Supplementary note: sequential substitutions in a minibinder against a DUF2750 domain-containing protein

The most distinctive residue of this site is a tryptophan with acidic neighbours. It belongs to a DUF2750 domain-containing protein from Geodermatophilaceae, the target throughout.

Target sequence: MPFSRLERVAANKVRDAAFFPRVAEQGRCFTWGTDEGITPWEDRNGDTLLPFWPDEVSASSENQDDVEPGEKVLERPLDELGGSLRRWVDADVGIAVHPVDGNIAGTYSVREFATRLLHAVPADQRDSAQWVKDLAALARVLP

Starting binder, 67 residues: VLPPGATYYLRLYDPDDGGKKRIQRLRVLSADADTVTVENTDADGRSTVETLPRADFPRLLKRFSFN

Folding the sequences together gives this model.
Amino acid sequence: MPFSRLERVAANKVRDAAFFPRVAEQGRCFTWGTDEGITPWEDRNGDTLLPFWPDEVSASSENQDDVEPGEKVLERPLDELGGSLRRWVDADVGIAVHPVDGNIAGTYSVREFATRLLHAVPADQRDSAQWVKDLAALARVLP
Amino acid sequence: VLPPGATYYLRLYDPDDGGKKRIQRLRVLSADADTVTVENTDADGRSTVETLPRADFPRLLKRFSFN
């Protein structure tokens, strides 16, 4: 049975809200790609989206029947992702949070994604790691 | 670095077609100090081979490579 529009919106909101605290706490998230990097998604408008999942099983489930040679789930530790986000901020790309059967829970600019992730870090931990500093730098220019 | 065999993918995402993600592939066939030869395979499986100045390759990669 397909979900109604209201049920899909509600399910998306739950996944979106849960993604950021979970990723901030565990210090990593997941995507798809090869040894050469993340495989982007391009939408029908030509806009580039980089998809991320909070766990390996969720990422694997999205593409498991459609894997090309060399494609695999990639773990992205926040220690590495923070620098990547700084490199991407001017690259005109968006972040697609936790897609399930093609339903993206939330789509964000790099700065919006960094801001939401930073706000999910417990206040007593925000001054420690380099990735937190990277997110803070991105968040300071958010309009 | 551009070793022969480096492969990049791009997924064409359509939310109105069940989230179908058809694929484009860019594969480096050879490279030297001055040029790069690539095979570009579109979503219909049609491949073309082209040689471009090495200096132009980063611009081509903007669409395919994110680290």

That tryptophan is W41 of the target, followed in its strand by E42 and D43. The target's E62, D66, E68 and E71 add more negative charge, and R44 is a basic exception. A less polar patch lies around the target's I38, P40, L50, W88 and V93. In the starting design, binder strand 1 (Y8 to L12) runs along P40, E42 and the acidic loop, the loop residue Y13 meets W41, and F66, near the C-terminus, covers the nonpolar patch. Structures and binding effects alike are computed here, not measured in a laboratory. Each step applies its substitutions to the incumbent, meaning the best design so far.

1. The first step makes three substitutions: R11->A in strand 1, and R63->Y and F64->L in the helix. By the model's reckoning, the triple variant is a much weaker binder than the incumbent, which stays unchanged. In the incumbent, R11 pairs with the target's D66 and E71 and packs on W41, R63 forms a salt bridge with E42, and F64 makes only slight contact with I38 and P40. The variant is not placed reliably, so its new contacts cannot be read. A likely factor is that alanine offers no charge to D66 and E71, though three changes are mixed here.

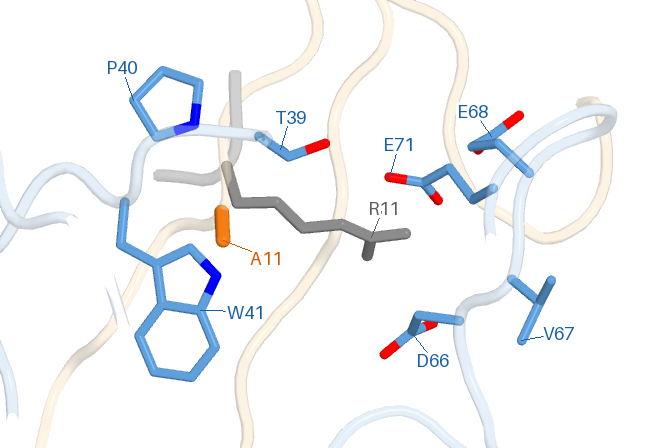
Close-up of R11->A, with the old side chain gray, the new one orange and target residues including W41, D66 and E71 blue. In every panel, a dashed line is a polar contact in that particular model; the text goes by what most predictions agree on, which may be fewer bonds.

2. This step combines L10->F in strand 1, K21->I in a loop and N67->F at the C-terminus. With these substitutions, the overall complex seems much more loosely bound in the prediction, and the incumbent is kept. Before the change, L10 packs on the target's P40 and E42, K21 packs on W41 and forms a salt bridge with E62, and the side chain of N67 hydrogen-bonds to the backbone of E36. The model finds no dependable placement for the variant. Isoleucine has no charge to offer E62, which plausibly contributes; the separate effects stay unresolved.

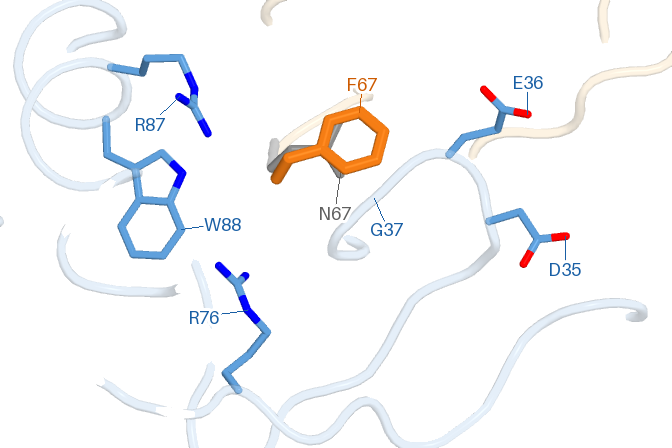
Close-up of N67->F, with target residues including E36, R76, R87 and W88.

3. The substitutions are A6->L and Y8->E in strand 1 and D16->S in the following loop. In the event of this combination, predicted affinity for the target will probably decrease by a large margin, so none of it is carried forward. A6 makes only marginal contact with the target's E36, Y8 packs on that same glutamate, and D16 forms a salt bridge with R44. No trustworthy interface emerges for the variant. Glutamate at position 8 would bring negative charge towards E36, a probable but unproven source of trouble.

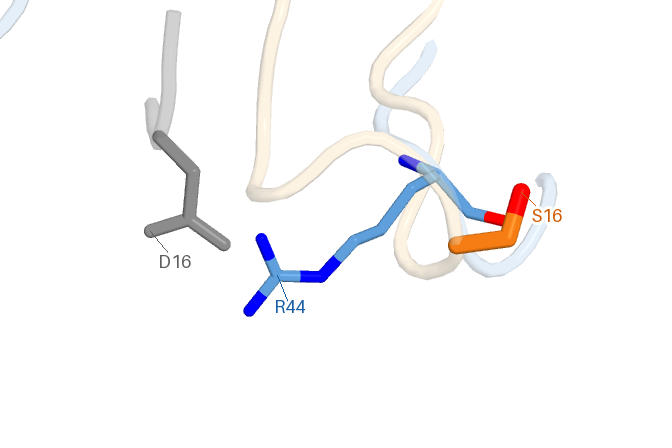
Close-up of D16->S near the target's R44, with the variant laid onto the earlier design's pose.

4. Here Y8->H and R11->W alter strand 1, and F66->L alters the C-terminal loop. All told, the variant is predicted to bind the target much more weakly, and the incumbent stands. R11 serves the target's D66 and E71 as a charged partner, while F66 packs on P40, T48, L50, W88 and V93 and pairs with I38 through its backbone. The modelled variant has no settled position against the target. Tryptophan can still pack on W41 but cannot replace arginine's charge, which may explain part of the loss.

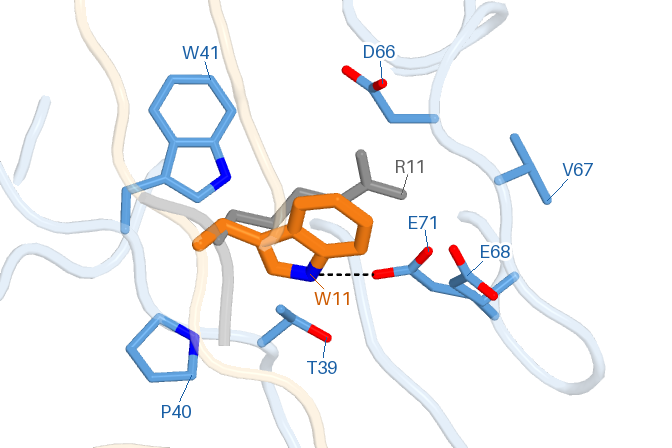
Close-up of R11->W, with target residues including P40, W41, D66 and E71.

5. Four substitutions come together: R11->F in strand 1, D16->S in a loop, R63->K in the helix and F66->W in the C-terminal loop. The log entry for this variant reads: binder likely much looser than the incumbent, which is retained. The starting contacts are R11 with the target's W41, D66 and E71, D16 with R44, R63 with E42, and F66 with the nonpolar patch. The variant's own contacts are too uncertain to describe. Lysine keeps the charge at position 63, so the loss of charge at position 11 is the likelier contributor, though not an isolated one.

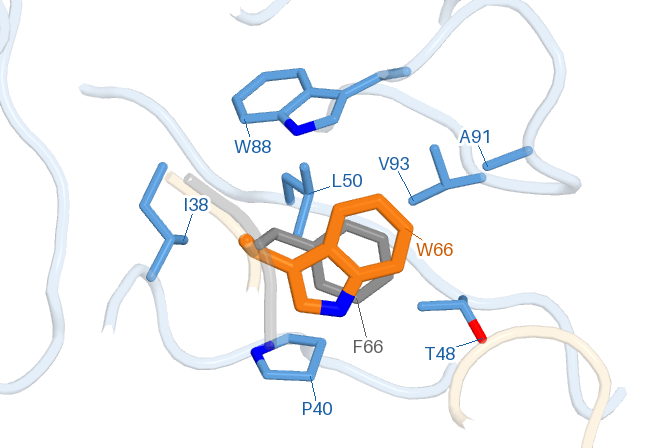
Close-up of F66->W, with target residues including I38, P40, L50, W88 and V93.

6. This step brings A6->Q, Y9->L and R11->F in strand 1, and D16->Y in the loop after it. In this binder, the combination is predicted to reduce binding greatly, and the incumbent does not change. Y9 packs on the target's T34, E68 and E71, and its side chain hydrogen-bonds to the backbone of P69; R11 and D16 hold salt bridges to D66 and E71 and to R44. Again the prediction gives no reliable docked arrangement. Leucine lacks the hydroxyl that tyrosine brings to P69, and two charges vanish as well, so polar losses probably matter collectively.

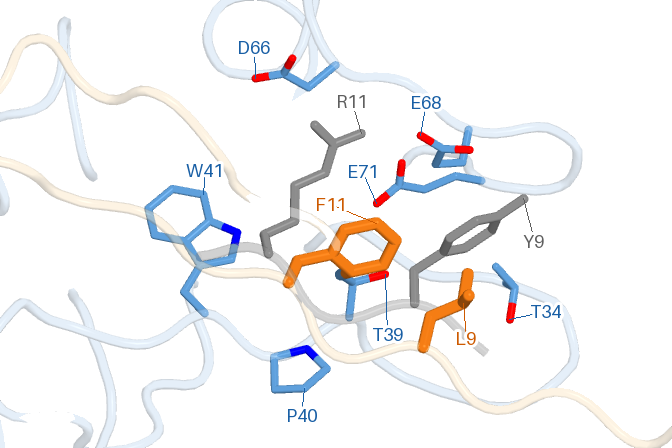
Close-up of R11->F and Y9->L, with target residues including T34, W41, D66, E68 and E71.

7. Three neighbouring parts of strand 1 change: A6->T, L10->R and R11->K. By the model's reckoning, the variant is a stronger binder than the incumbent, and all three substitutions are carried forward. T6 now packs on the target's E36. R10 keeps the leucine's packing on P40 and E42 and adds a salt bridge with E42 and a hydrogen bond to T48. K11 keeps its backbone pairing and its salt bridge with E71, but gives up the one with D66, which the binder's K21 gains. The extra positive charge beside E42 is a reasonable explanation, although the three effects are not separated.

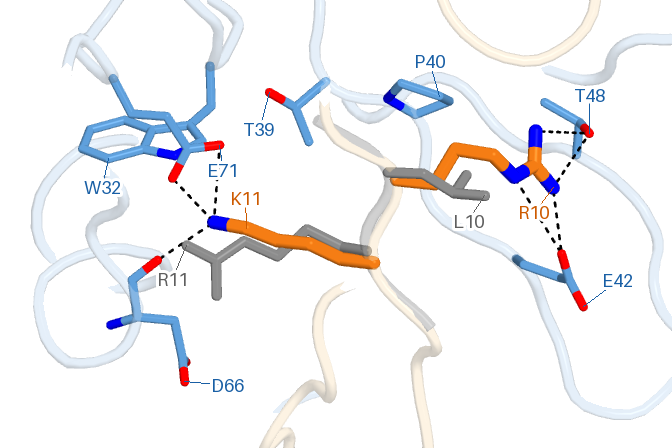
Close-up of R11->K and L10->R, with target residues including P40, E42, T48, D66 and E71.

8. The next substitutions are K21->R in a loop, Q24->Y in strand 2, A43->P in a loop and P53->S in strand 4. With them, the overall complex seems more tightly bound in the prediction, and all four join the incumbent. R21 keeps its packing on the target's W41 and its salt bridges with E62 and D66, while adding packing and a backbone hydrogen bond to D66. K11 regains a salt bridge with D66, and K20 forms one with E68. Y24 still makes only slight contact with E42, and positions 43 and 53 have no steady contact. Better-matched charge is the likely gain, but no single substitution is isolated.

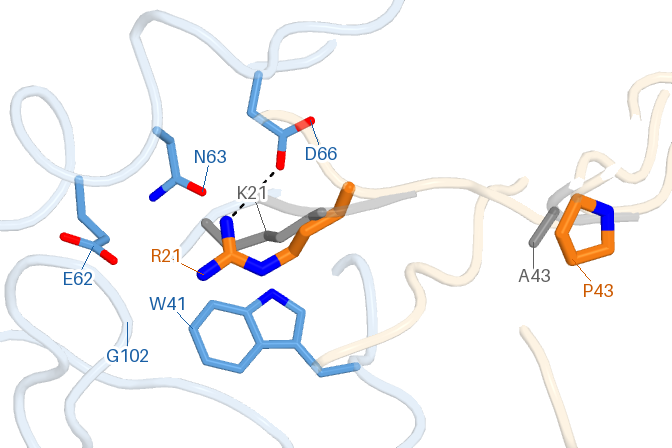
Close-up of K21->R and A43->P, with target residues including W41, E62, D66 and G102.

9. This step applies R10->K and K11->N in strand 1, Y13->E in the next loop and N67->S at the C-terminus. In the event of this combination, predicted affinity will probably decrease by a large margin, and the incumbent stays. K11 pairs with the target's D66 and E71; Y13 packs on W41, G102 and I104 and hydrogen-bonds to the backbone of G102. The variant cannot be positioned with confidence. Lysine preserves the charge at position 10, whereas asparagine removes it at position 11, so the latter is a plausible weakness among several.

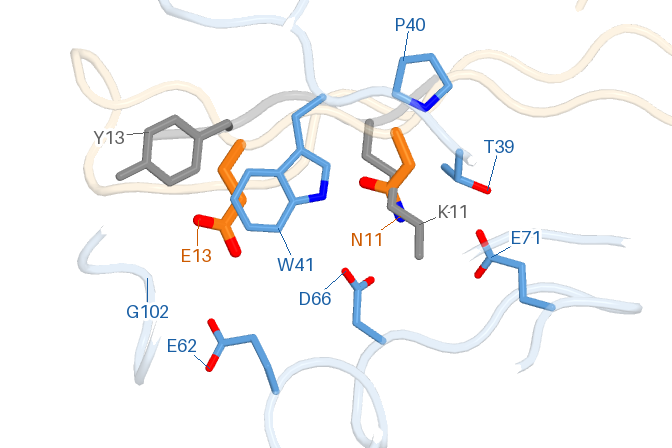
Close-up of K11->N and Y13->E near target residues including W41, D66, E71 and G102, with the variant laid onto the earlier design's pose.

10. The substitutions are L12->V in strand 1, P58->E in the helix and N67->Q at the C-terminus. All told, the variant is predicted to bind the target about as well as the incumbent, which is kept. V12 touches the target's E42 only lightly, and position 58 has no steady contact before or after. Q67 keeps the backbone hydrogen bonds to S84 and R87, adds one to R76, and its side chain reaches the backbone of E36. Y24 and R25 also gain contacts with E42 and E68. The contacts do not show why these additions bring no predicted advantage.

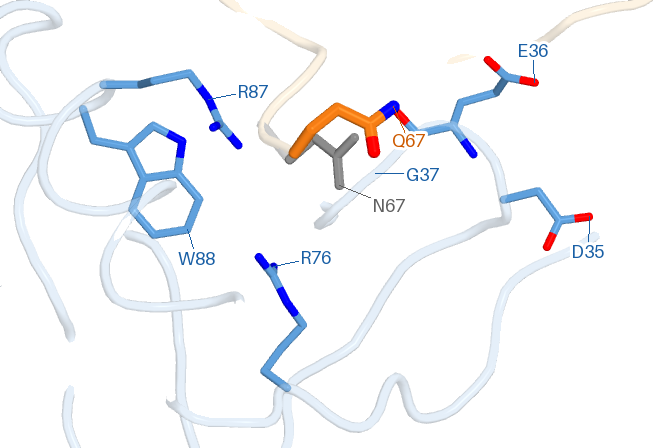
Close-up of N67->Q, with target residues including E36, R76, R87 and W88.

11. L12->V in strand 1 and N67->Q at the C-terminus appear again, now with I23->T in strand 2. The log entry for this variant reads: binder likely looser than the incumbent, which remains in place. V12 still packs on the target's E42, T23 still packs on E68, and Q67 makes the same added hydrogen bonds as in the previous step. However, K20 loses its salt bridge with E68, and R21 loses its packing and backbone hydrogen bond with D66. Threonine's smaller nonpolar surface may contribute, but the contacts leave the cause open.

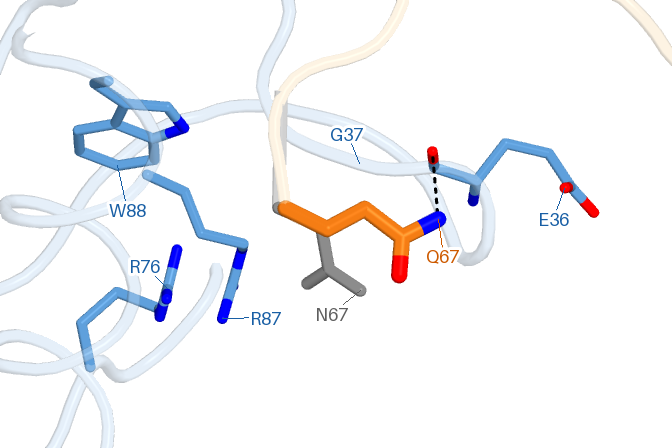
Close-up of N67->Q, with target residues including E36, G37, R76, R87 and W88.

12. This step makes R10->L in strand 1, D16->S in a loop and R63->M in the helix. In this binder, the combination is predicted to reduce binding, and the incumbent is unchanged. L10 still packs on the target's P40 and E42 but loses the salt bridge with E42 and the hydrogen bond to T48. M63 also loses its salt bridge with E42 and only grazes P40. S16 replaces a salt bridge with R44 by a hydrogen bond. E42 is thus left without either charged partner, which probably costs affinity, although the change at position 16 is mixed in.

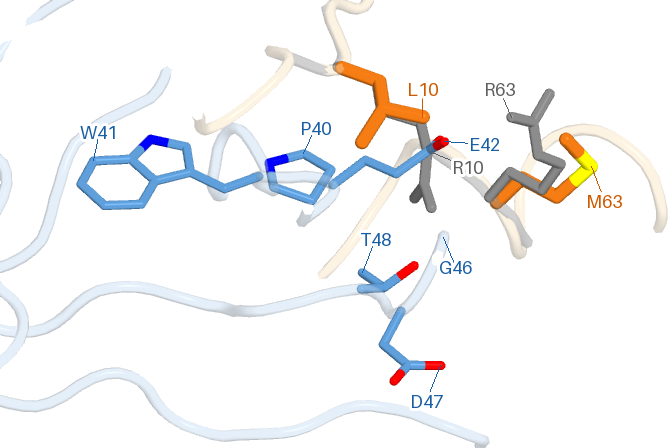
Close-up of R10->L and R63->M, with target residues including P40, E42 and T48.

13. Y8->W in strand 1, K20->E in a loop and F64->K in the helix are tested together. By the model's reckoning, the variant is a much weaker binder than the incumbent, which is retained. Y8 packs on the target's E36, K20 packs on D66 and forms a salt bridge with E68, and F64 has only slight contact with I38 and P40. No dependable contacts can be assigned to the variant. Glutamate at position 20 puts a negative charge where the target is already negative, so repulsion is a likely factor, not an isolated one.

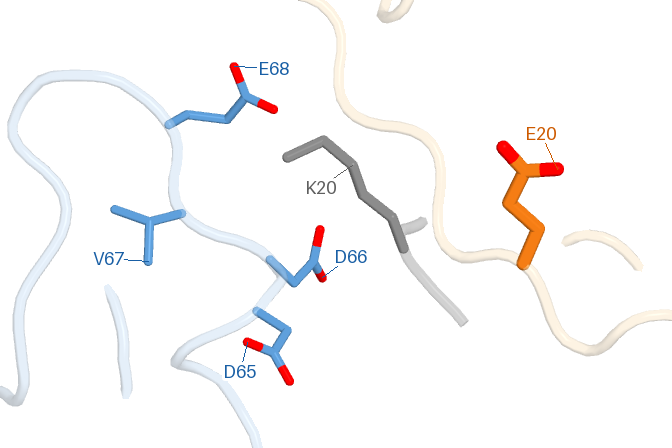
Close-up of K20->E near the target's D65, D66, V67 and E68, with the variant laid onto the earlier design's pose.

14. The substitutions are R10->M in strand 1, R21->H in a loop and F64->L in the helix. With them, the overall complex seems much more loosely bound in the prediction, and nothing is carried forward. M10 still packs on the target's P40 and E42 but loses the salt bridge and the bond to T48. H21 keeps contact with D66, yet loses W41 and the salt bridge with E62. L64 touches the target as slightly as phenylalanine does. K11 and K20 also lose salt bridges to D66 and E68. Weaker charge pairing is the probable theme, though it may not account for the full drop.

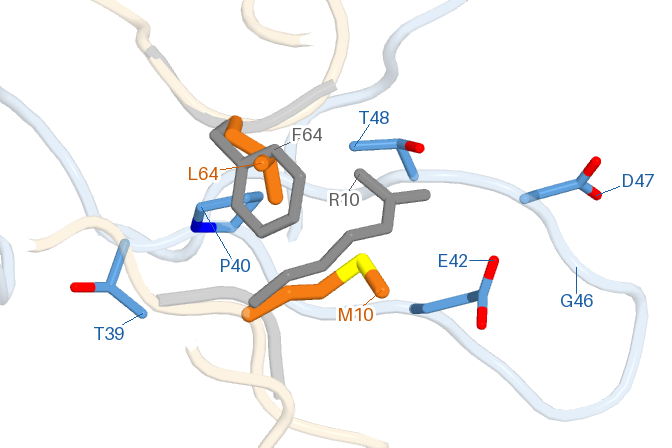
Close-up of R10->M and F64->L, with target residues including P40, E42 and T48.

15. Four substitutions are made: I23->V and Y24->F in strand 2, R63->Y in the helix and F66->M in the C-terminal loop. In the event of this combination, predicted affinity will probably decrease, and the incumbent holds. V23 still packs on the target's E68, while F24 has no steady contact. Y63 loses the salt bridge with E42. M66 keeps its backbone pairing with I38 and its packing on L50 and V93, but no longer packs on P40, T48 or W88. Losing an aromatic ring from the nonpolar patch is a plausible cost, alongside the lost charge.

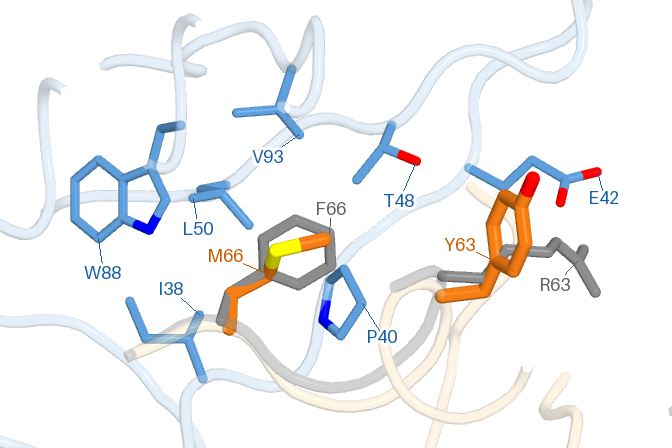
Close-up of F66->M and R63->Y, with target residues including P40, E42, L50, W88 and V93.

16. This step introduces R10->E and K11->E in strand 1, P15->Q in the next loop and N67->M at the C-terminus. All told, the variant is predicted to bind the target much more weakly, and the incumbent stays. R10 forms a salt bridge with the target's E42, K11 pairs with D66 and E71, and P15 packs on R44. The variant has no reliable modelled placement. Two positive charges become negative opposite acidic residues, so repulsion is the likeliest reason, with the other two changes unresolved.

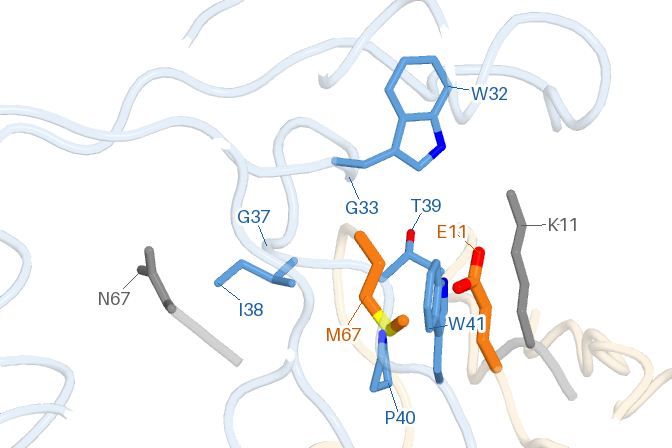
Close-up of K11->E and N67->M near target residues including G37, T39, P40 and W41, with the variant laid onto the earlier design's pose.

17. Here K11->N in strand 1 joins Y13->F and D14->G in the next loop and N67->Q at the C-terminus. The log entry for this variant reads: binder likely looser than the incumbent, which again stands. N11 keeps its backbone pairing and packs on the target's W41, but loses both salt bridges, to D66 and E71. F13 gains packing on E42, D43 and L49, yet loses the hydrogen bond to the backbone of G102. G14 no longer reaches R44. The lost charge pairs probably outweigh the added packing, although the shares of the four changes are unknown.

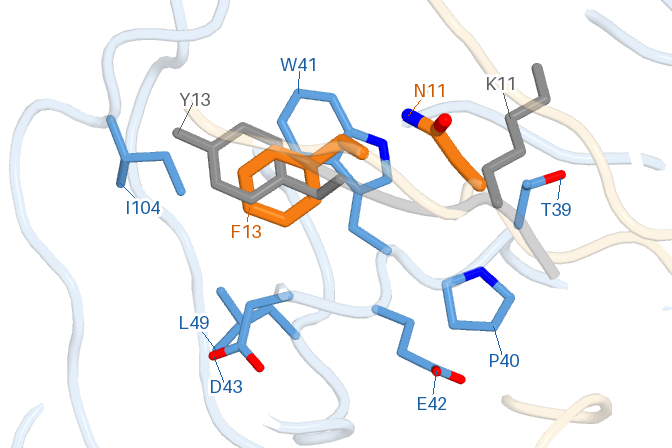
Close-up of Y13->F and K11->N, with target residues including W41, E42, D43, L49 and I104.

The overall best design is the one reached at step 8. It carries T6, R10, K11, R21, Y24, P43 and S53, and is predicted to bind far more strongly than the starting design, with a confidently modelled interface.

Final binder: VLPPGTTYYRKLYDPDDGGKRRIYRLRVLSADADTVTVENTDPDGRSTVETLSRADFPRLLKRFSFN

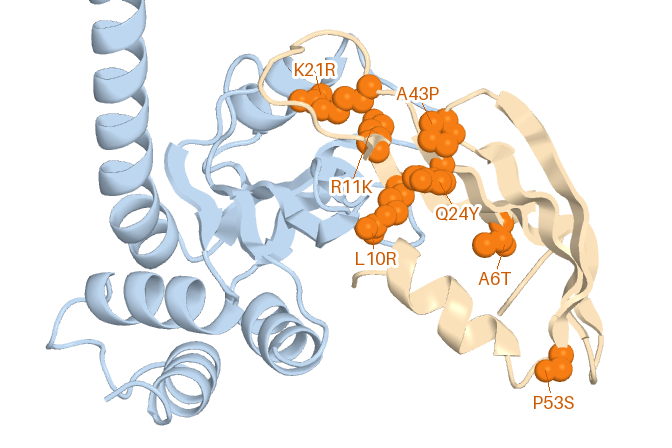
The whole final complex, with the target pale blue, the binder pale orange and the side chains that differ from the start shown as orange spheres.

What this target wants from a binder is, first, positive charge in the right places. The predictions favor arginine at position 10, facing E42 and T48; lysine at position 11, facing D66 and E71; and arginine at position 21, facing E62 and D66. Nonpolar, uncharged or acidic replacements at positions 10 and 11 all occur in weaker variants. Lysine at position 10 does too, but alongside other changes, so its own effect is unknown. K20 and R63 support the same pattern against E68 and E42.

Second, the predictions favor aromatic side chains at two anchors: tyrosine at position 13, which combines packing on W41 with a hydrogen bond to G102, and phenylalanine at position 66 over P40, L50, W88 and V93. Leucine, methionine and tryptophan at position 66 all appear in weaker combinations. Y8 and Y9 are also best left alone on present evidence.

Third, acidic side chains suit the neighbourhood of R44, where D14 and D16 sit, and should be avoided opposite the target's acids. Position 67 tolerates glutamine in one combination, but its extra hydrogen bonds bring no predicted gain. Most of these lessons come from grouped substitutions, so testing them one at a time is the natural way to firm them up.